# A nanobody on the helices of a RelE/ParE toxin

The surface this nanobody covers is mostly helical, with a strand along one edge, and mixes hydrophobic side chains with charged ones. It belongs to a RelE/ParE family toxin from a type II toxin-antitoxin system in Bacteroidota. Nothing here has been assayed: every structure and every effect on binding is a model's prediction.

Target: MALKIEWTANAIEDYKQVVDYLLKEWPLKVAADFVNNLEERVDNLNSFPNIGMASLKDPSIRSIVITKHNKLYYRNSPGKIEILGIFDTRQSPGKNKYD

Starting nanobody: QVQLQESGGGLVQAGGSLRLSCAGSGRTSDISLVAWFRQAPGKEREFVSSITMQRGILVYRDSVKGRFTIARDNAANAVYLQMNSLKPEDTAVYYCAAFDRKTNYSYWGQGTQVTVSS

Predicted structure:
């Protein structure tokens, strides 16, 4: 049975903010590469829900790398995957609420 | 190969509305991102709005939020940009662009002129 992938409002807002930044500051291809990488990695979670690295703060939360600058955070629960947010790894480590 | 055709530009009074259309032909099934850009004379091309084709994430330049709406028309294989409350500052050539994730290539239309008079 396929897992349900659900996006929190925070994760949708993070996605919008990354795409907005990339389209303003970078060529279309850079924004599109991010979108393609993100969607592919999210789709793969149906088959490999535990592929991400578990958070030390909350082991139910896992992260996967989307680009060298972005990680996606999700919760793996029975029957569903919940996309929690996207964090820019160039930000201060203290701003990352998942690690 | 993908071809994009913009339409719907023209001359309109300030406060008026226009609807731009970006019609796609060819192999469009792998288009992952469609975006509108604009370029005024003597200025650099700037982002206006985008839609991700798989999840429908909508993004708008701050100066057009609340006035412009991007949407997909699946029946027409097109993306359109509804532009309301137009201002002289919106005067530009508007381009649509689409990214094909299979070929890793960006396709651009020829552009459509939008002129907003005071």
């Amino acid at each position: 049975m396929a897992l349900k992938i659900e996006w929190t409002a925070n994760a949708i807002e993070d996605y919008k903010q990354v795409v907005d930044y990339l389209l303003k500051e970078w060529p279309l291809k850079v924004a599109a590469d991010f979108v393609n990488n993100l969607e592919e990695r999210v789709d793969n979670l149906n088959s490999f829900p535990n592929i991400g690295m578990a958070s030390l703060k909350d082991p139910s939360i896992r992260s996967i790398v989307i680009t060298k600058h972005n990680k996606l955070y999700y919760r793996n629960s029975p029957g569903k995957i919940e996309i929690l947010g996207i964090f820019d790894t160039r930000q201060s480590p203290g701003k990352n609420k998942y690690d | 190969q993908v071809q994009l055709q913009e339409s719907g530009g023209g001359l309109v009074q300030a406060g008026g509305s226009l609807r731009l259309s970006c019609a796609g032909s060819g192999r469009t099934s792998d288009i992952s991102l469609v975006a509108w850009f604009r370029q005024a004379p003597g200025k650099e091309r700037e982002f206006v709005s985008s839609i991700t084709m798989q999840r429908g994430i909508l993004v708008y330049r701050d100066s057009v939020k609340g006035r412009f709406t991007i949407a997909r028309d699946n029946a027409a294989n097109a993306v359109y940009l509804q532009m309301n409350s137009l201002k002289p500052e919106d005067t530009a050539v508007y381009y649509c662009a689409a990214f094909d994730r299979k070929t890793n290539y960006s396709y651009w239309g020829q552009g459509t002129q939008v002129t907003v008079s005071s």

Numbering is sequential along each chain, not an antibody scheme. Each step mutates the running best, initially the starting design. Mutated residues are always the binder's, and the residues they touch are the target's.

## CDR2 and its neighboring loops

Step 1 puts asparagine in place of Arg55, which packs on Trp7 and forms a salt bridge with Glu39, and glycine in place of Val59, which rests on Val19 and Asp20. Is this variant predicted to bind more weakly or more strongly?

Result: Probably neither, so the starting design stays. Asn55 hydrogen-bonds to Glu39, perhaps partly replacing the bridge, while Gly59 only grazes Asp20.

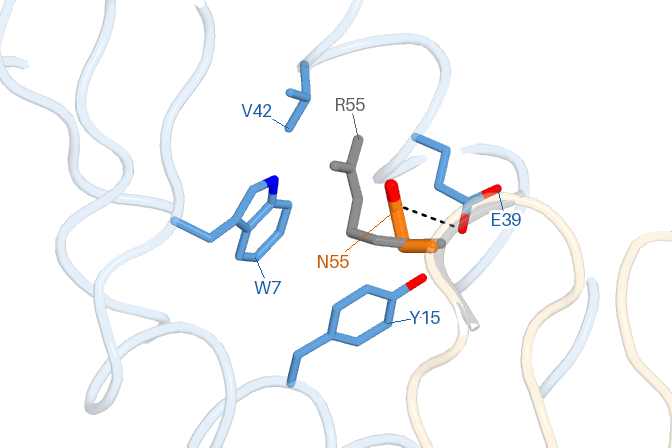
Asparagine in place of Arg55 near target Trp7 and Glu39, with the old side chain gray, the new one orange and target residues blue. Throughout, dashed lines are the polar contacts of just the one model drawn; the text follows the consensus of the predictions, so the two can differ.

Step 2 tries arginine in place of Ser32, lysine in place of Arg55 and arginine in place of Phe99. Ser32 hydrogen-bonds to Asn36, and Phe99 lies against Lys29 and Ala32. Is this modelled as a stronger binder or a weaker one?

Result: A much weaker one, by prediction, with no reliable pose. Positive charge beside target Lys29 is one possible cause.

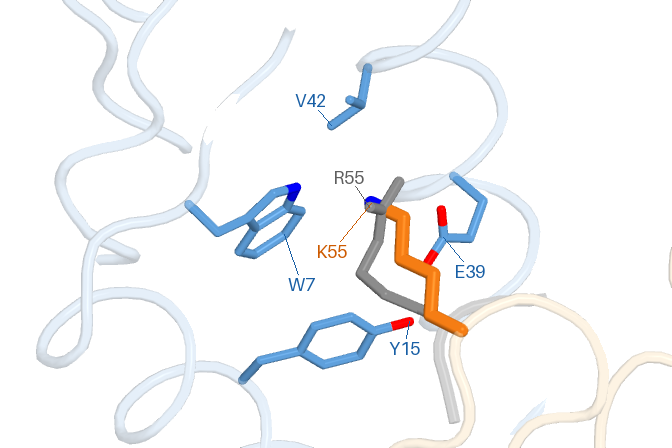
Lysine in place of Arg55, overlaid on the earlier pose near target Trp7 and Glu39.

Step 3 brings tryptophan in place of Thr52, which touches Val35, and valine in place of Ser106, which brushes Leu28 and Lys29. Is this variant expected to out-bind the running best?

Result: Yes, in the model, and both mutations carry forward. Trp52 packs against Trp7, Tyr15, Val35, Leu38 and Glu39, and hydrogen-bonds to that glutamate. Val106 settles on Leu28 and Lys29. Both plausibly bury more hydrophobic surface, though their shares cannot be separated.

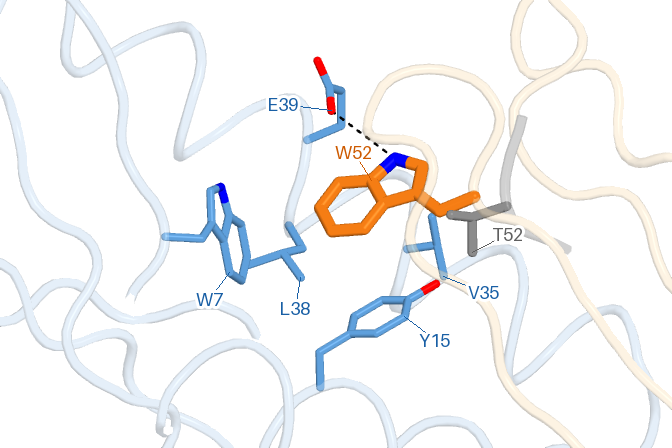
Tryptophan in place of Thr52 among target Trp7, Tyr15, Val35, Leu38 and Glu39.

Step 4 uses isoleucine in place of Leu33, glutamate in place of Ile57 and tyrosine in place of Leu58. Leu33 contacts Ala31, Ala32 and Val35; Ile57 contacts Trp7, Ile12, Tyr15 and Lys16; Leu58 skims Lys16. Does this affect binding?

Result: It seems to: predicted binding weakens. Glu57 pairs with Lys16 but leaves the aromatic rings, and Ile33 makes only glancing contact. The new salt bridge apparently cannot repay the lost packing.

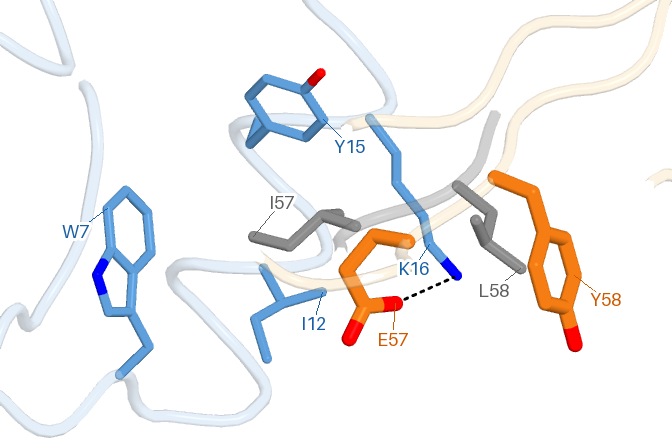
Glutamate in place of Ile57 and tyrosine in place of Leu58, near target Ile12 and Lys16.

Step 5 puts glycine in place of Trp52 and leucine in place of Ile57, both of which touch Trp7 and Tyr15. Is this predicted to be the better binder?

Result: No, predicted far worse, with no dependable pose. Removing the large indole ring seems likelier to matter than exchanging similar aliphatic side chains.

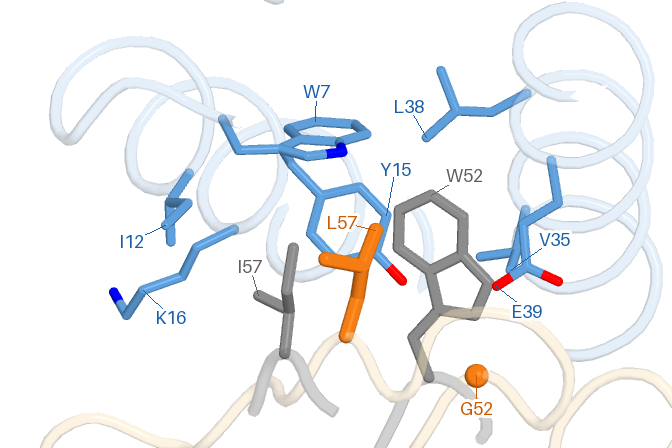
Glycine in place of Trp52 and leucine in place of Ile57, near target Trp7, Tyr15 and Val35.

Step 6 combines tryptophan in place of Leu33, lysine in place of Ser50 and tyrosine in place of Val59. Leu33 sits on Ala31, Ala32 and Val35, Ser50 grazes Val19 and Leu23, and Val59 covers Tyr15, Lys16, Val19 and Asp20. What happens to binding?

Result: It is expected to get much weaker, and the model finds no convincing placement. Every replacement is larger, so crowding is plausible.

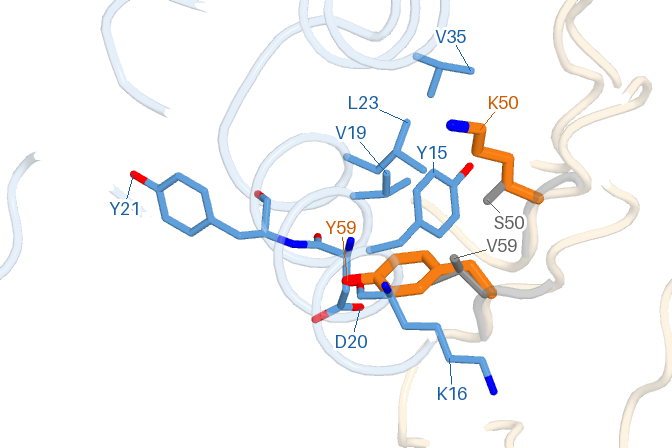
Tyrosine in place of Val59 and lysine in place of Ser50, overlaid on the earlier pose near target Val19, Asp20 and Leu23.

Step 7 tries methionine in place of Trp52, with its broad contacts around Tyr15, and leucine in place of Arg101, which brushes Asn36 and Glu39. Would predicted binding be weaker or stronger?

Result: Much weaker, the model suggests. Leu101 gains packing and a backbone hydrogen bond with Asn36. Met52 touches Tyr15, Val19 and Val35 but misses Trp7, Leu38 and Glu39, suggesting that hydrophobicity cannot replace the ring's breadth.

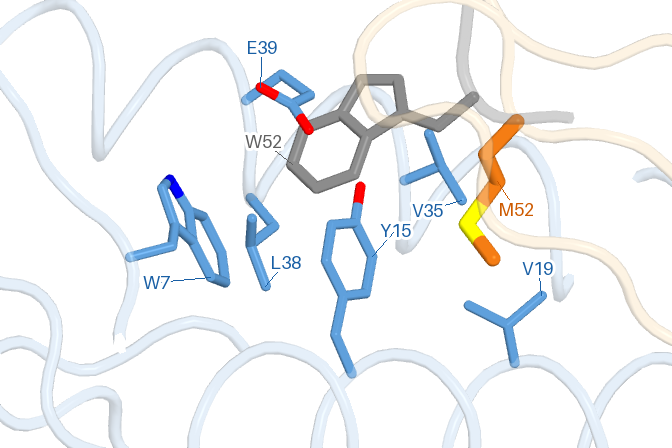
Methionine in place of Trp52 near target Tyr15, Val19 and Val35.

## The acidic patch and the CDR3 contacts

Step 8 introduces glycine in place of Arg55, aspartate in place of Leu58 and leucine in place of Phe99. Arg55 now bridges to Glu39 and Asp43, Leu58 skims Lys16, and Phe99 covers Lys29, Ala32 and Asn36. Which describes its modelled binding, stronger or weaker?

Result: Far weaker, as computed. Without a trustworthy pose, contacts cannot explain why.

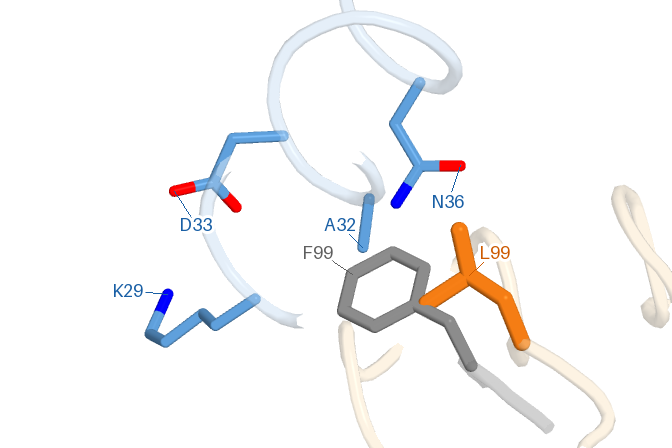
Leucine in place of Phe99 near target Lys29, Ala32 and Asn36.

Step 9 puts arginine in place of Gln54, which lies against Glu39, and threonine in place of Leu58, at the fringe of Lys16. Can it out-bind the running best in the prediction?

Result: Yes, it is predicted to, and it becomes the running best. Arg54 keeps the Glu39 packing and bridges to Asp43, while binder Arg55 gives up its bridges and returns to Trp7. Thr58 still hardly touches the target, so this new division of labor may explain the gain.

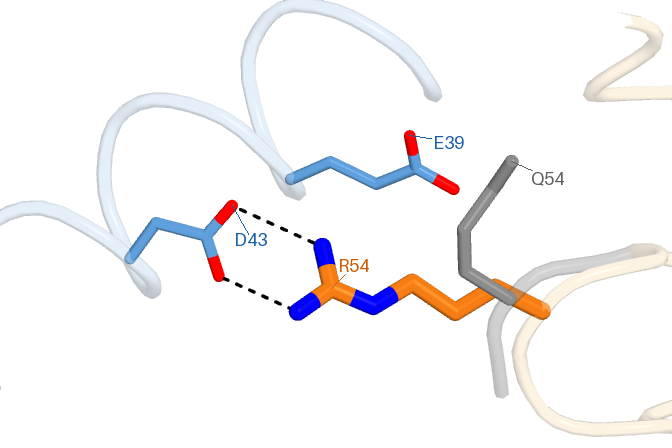
Arginine in place of Gln54 beside target Glu39 and Asp43.

Step 10 uses aspartate in place of Ser32, tyrosine in place of Leu33 and histidine in place of Phe99. All three originals touch the helical stretch around Ala32 and Asn36. Is binding affected?

Result: Apparently so: modelled binding weakens sharply. Asp32 sits near Glu39, where like charges probably repel. Tyr33 shifts to Leu28 and Val35, and His99 retains only Ala32.

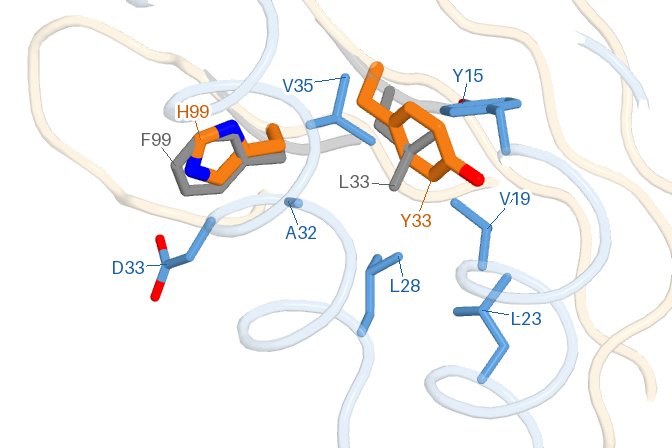
Tyrosine in place of Leu33 and histidine in place of Phe99, near target Leu28, Ala32 and Val35.

Step 11 tries isoleucine in place of Ser50, near Val19 and Leu23, and tyrosine in place of Arg54, the partner of Asp43. Is this predicted to bind better?

Result: No, predicted much worse. Ile50 packs on Leu23 and Tyr54 hydrogen-bonds to Asn36, but the Asp43 bridge disappears and binder Trp52 loses target Trp7. The new contacts may come at the expense of the existing fit.

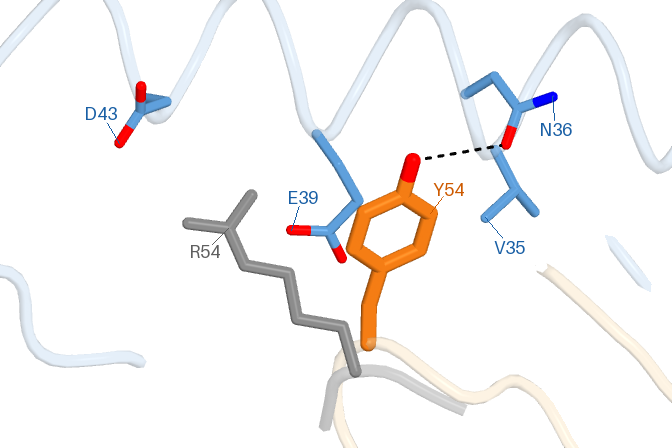
Tyrosine in place of Arg54 near target Asn36, Glu39 and Asp43.

Step 12 puts valine in place of Ile57, on Ile12, Tyr15 and Lys16, and tyrosine in place of Phe99, on Lys29, Ala32 and Asn36. What happens to binding?

Result: Little changes in the prediction, and the running best stays. Both replacements keep the same partners, probably because they preserve the original chemistry.

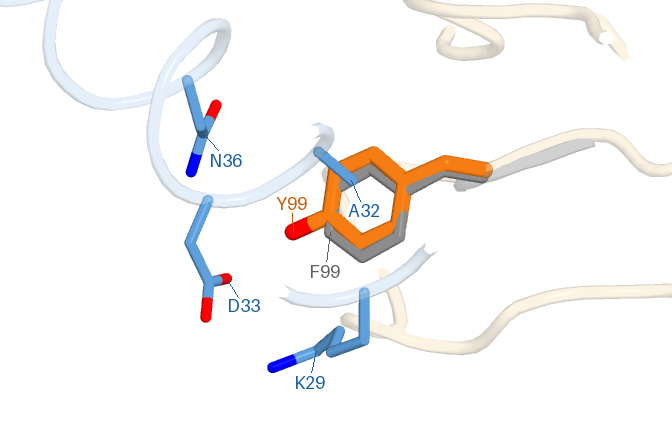
Tyrosine in place of Phe99 near target Lys29, Ala32 and Asn36.

Step 13 pairs arginine in place of Ser50, beside Val19 and Leu23, with leucine in place of Arg54, beside Glu39 and Asp43. Would it be expected to bind more weakly or more strongly?

Result: Far more weakly, by prediction, and its pose is uncertain. Moving charge from an acidic patch to a hydrophobic one could hurt at both sites.

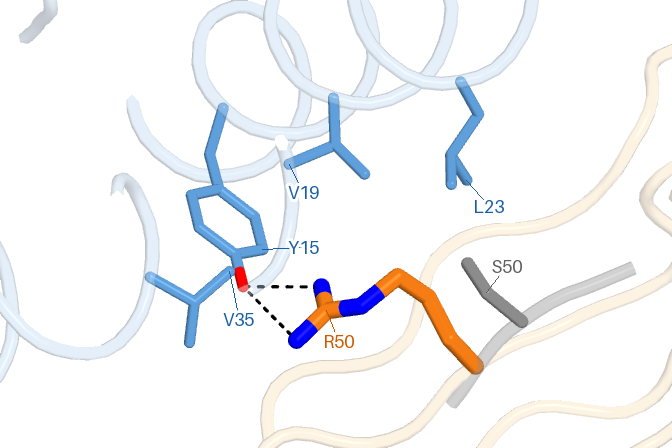
Arginine in place of Ser50 near target Val19 and Leu23.

## The strand edge around target Trp7

Step 14 tries proline in place of Arg55, which rests on Trp7, and again tyrosine in place of Phe99, on Lys29, Ala32 and Asn36. Is this computed to be a stronger binder or a weaker one?

Result: A much weaker one, the model predicts. Pro55 makes no lasting contact, while Tyr99 trades Lys29 for a hydrogen bond to Asp33. Since step 12 tolerated that tyrosine, suspicion falls on proline, which may distort the loop.

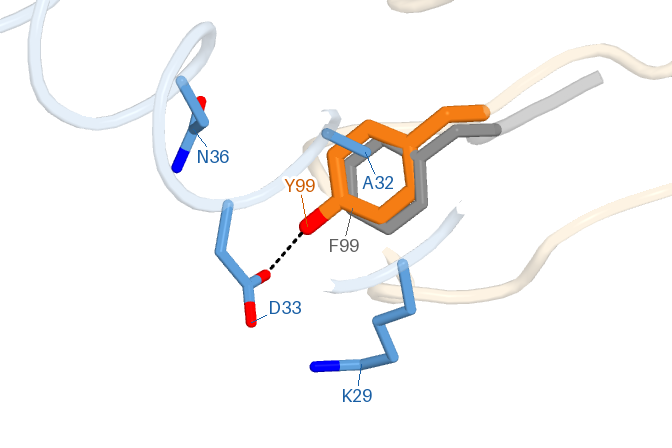
Tyrosine in place of Phe99 near target Ala32, Asp33 and Asn36.

Step 15 puts tyrosine in place of Arg54, on Glu39 and Asp43, and leucine in place of Arg55, on Trp7. Is it expected to out-bind the running best?

Result: No, it is predicted to fall short. Tyr54 still touches Glu39 and Leu55 touches Trp7, so the missing Asp43 bridge is the likeliest cost.

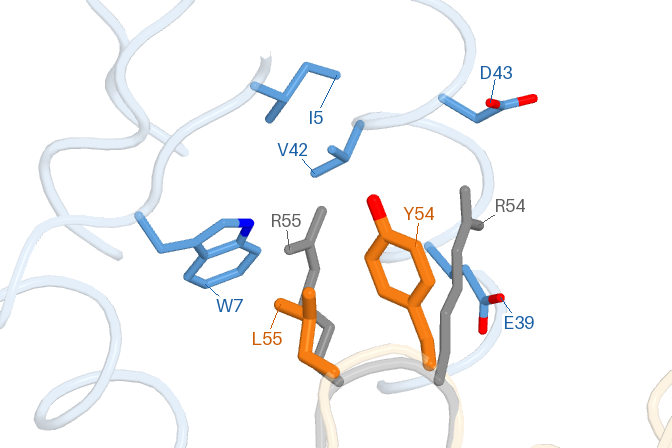
Tyrosine in place of Arg54 and leucine in place of Arg55, near target Trp7, Glu39 and Asp43.

Step 16 combines asparagine in place of Ser32, valine in place of Ala35 and phenylalanine in place of Arg55. Ser32 hydrogen-bonds to Asn36, Ala35 grazes Leu28, and Arg55 rests on Trp7. Does binding change?

Result: It seems to: predicted binding improves, and all three are kept. Asn32 hydrogen-bonds to Glu39, binder Val35 packs on Leu23 and Leu28, and Phe55 covers Ile5, Trp7 and Val42. Wider hydrophobic coverage, with binder Arg54 still serving Asp43, probably helps, though no mutation is isolated.

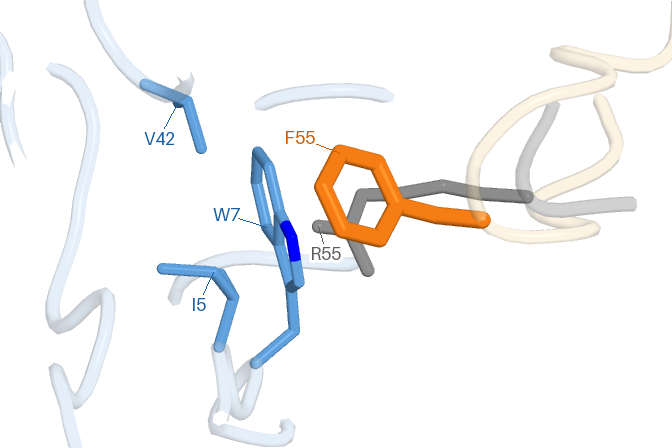
Phenylalanine in place of Arg55 near target Ile5, Trp7 and Val42.

## The whole interface

The step 16 design is the overall best, predicted to bind far better than the start, with a confidently modelled interface.

Final nanobody: QVQLQESGGGLVQAGGSLRLSCAGSGRTSDINLVVWFRQAPGKEREFVSSIWMRFGITVYRDSVKGRFTIARDNAANAVYLQMNSLKPEDTAVYYCAAFDRKTNYVYWGQGTQVTVSS

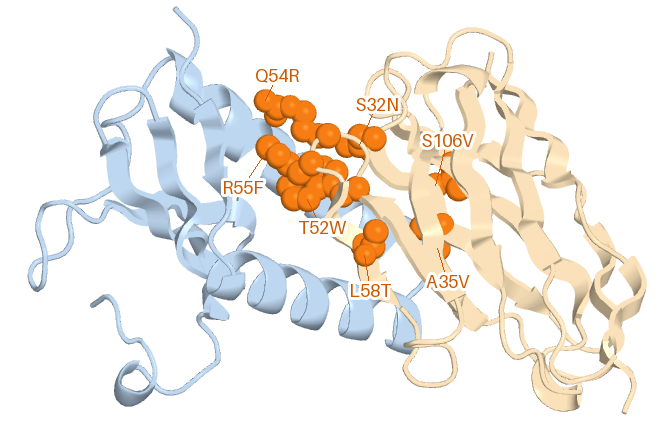
The final complex, with the target pale blue, the binder pale orange and side chains that differ from the start as orange spheres.

The predictions favor broad hydrophobic coverage, led by binder Trp52 among target Trp7, Tyr15, Val35 and Leu38. Around it, they favor phenylalanine at binder position 55 against the strand, isoleucine or valine at 57, leucine at 33, and phenylalanine or tyrosine at 99. Valines at 35 and 106 cover target Leu28. The target's acidic Glu39 and Asp43 suit positive charges and hydrogen-bond donors, supplied by binder Arg54, Arg101 and Asn32.

Because mutations came in groups, the warnings are inferences. The predictions argue against shrinking binder Trp52, enlarging Ser50 or removing the charge at 54, and against proline at 55 or acidic side chains at 32 and 57.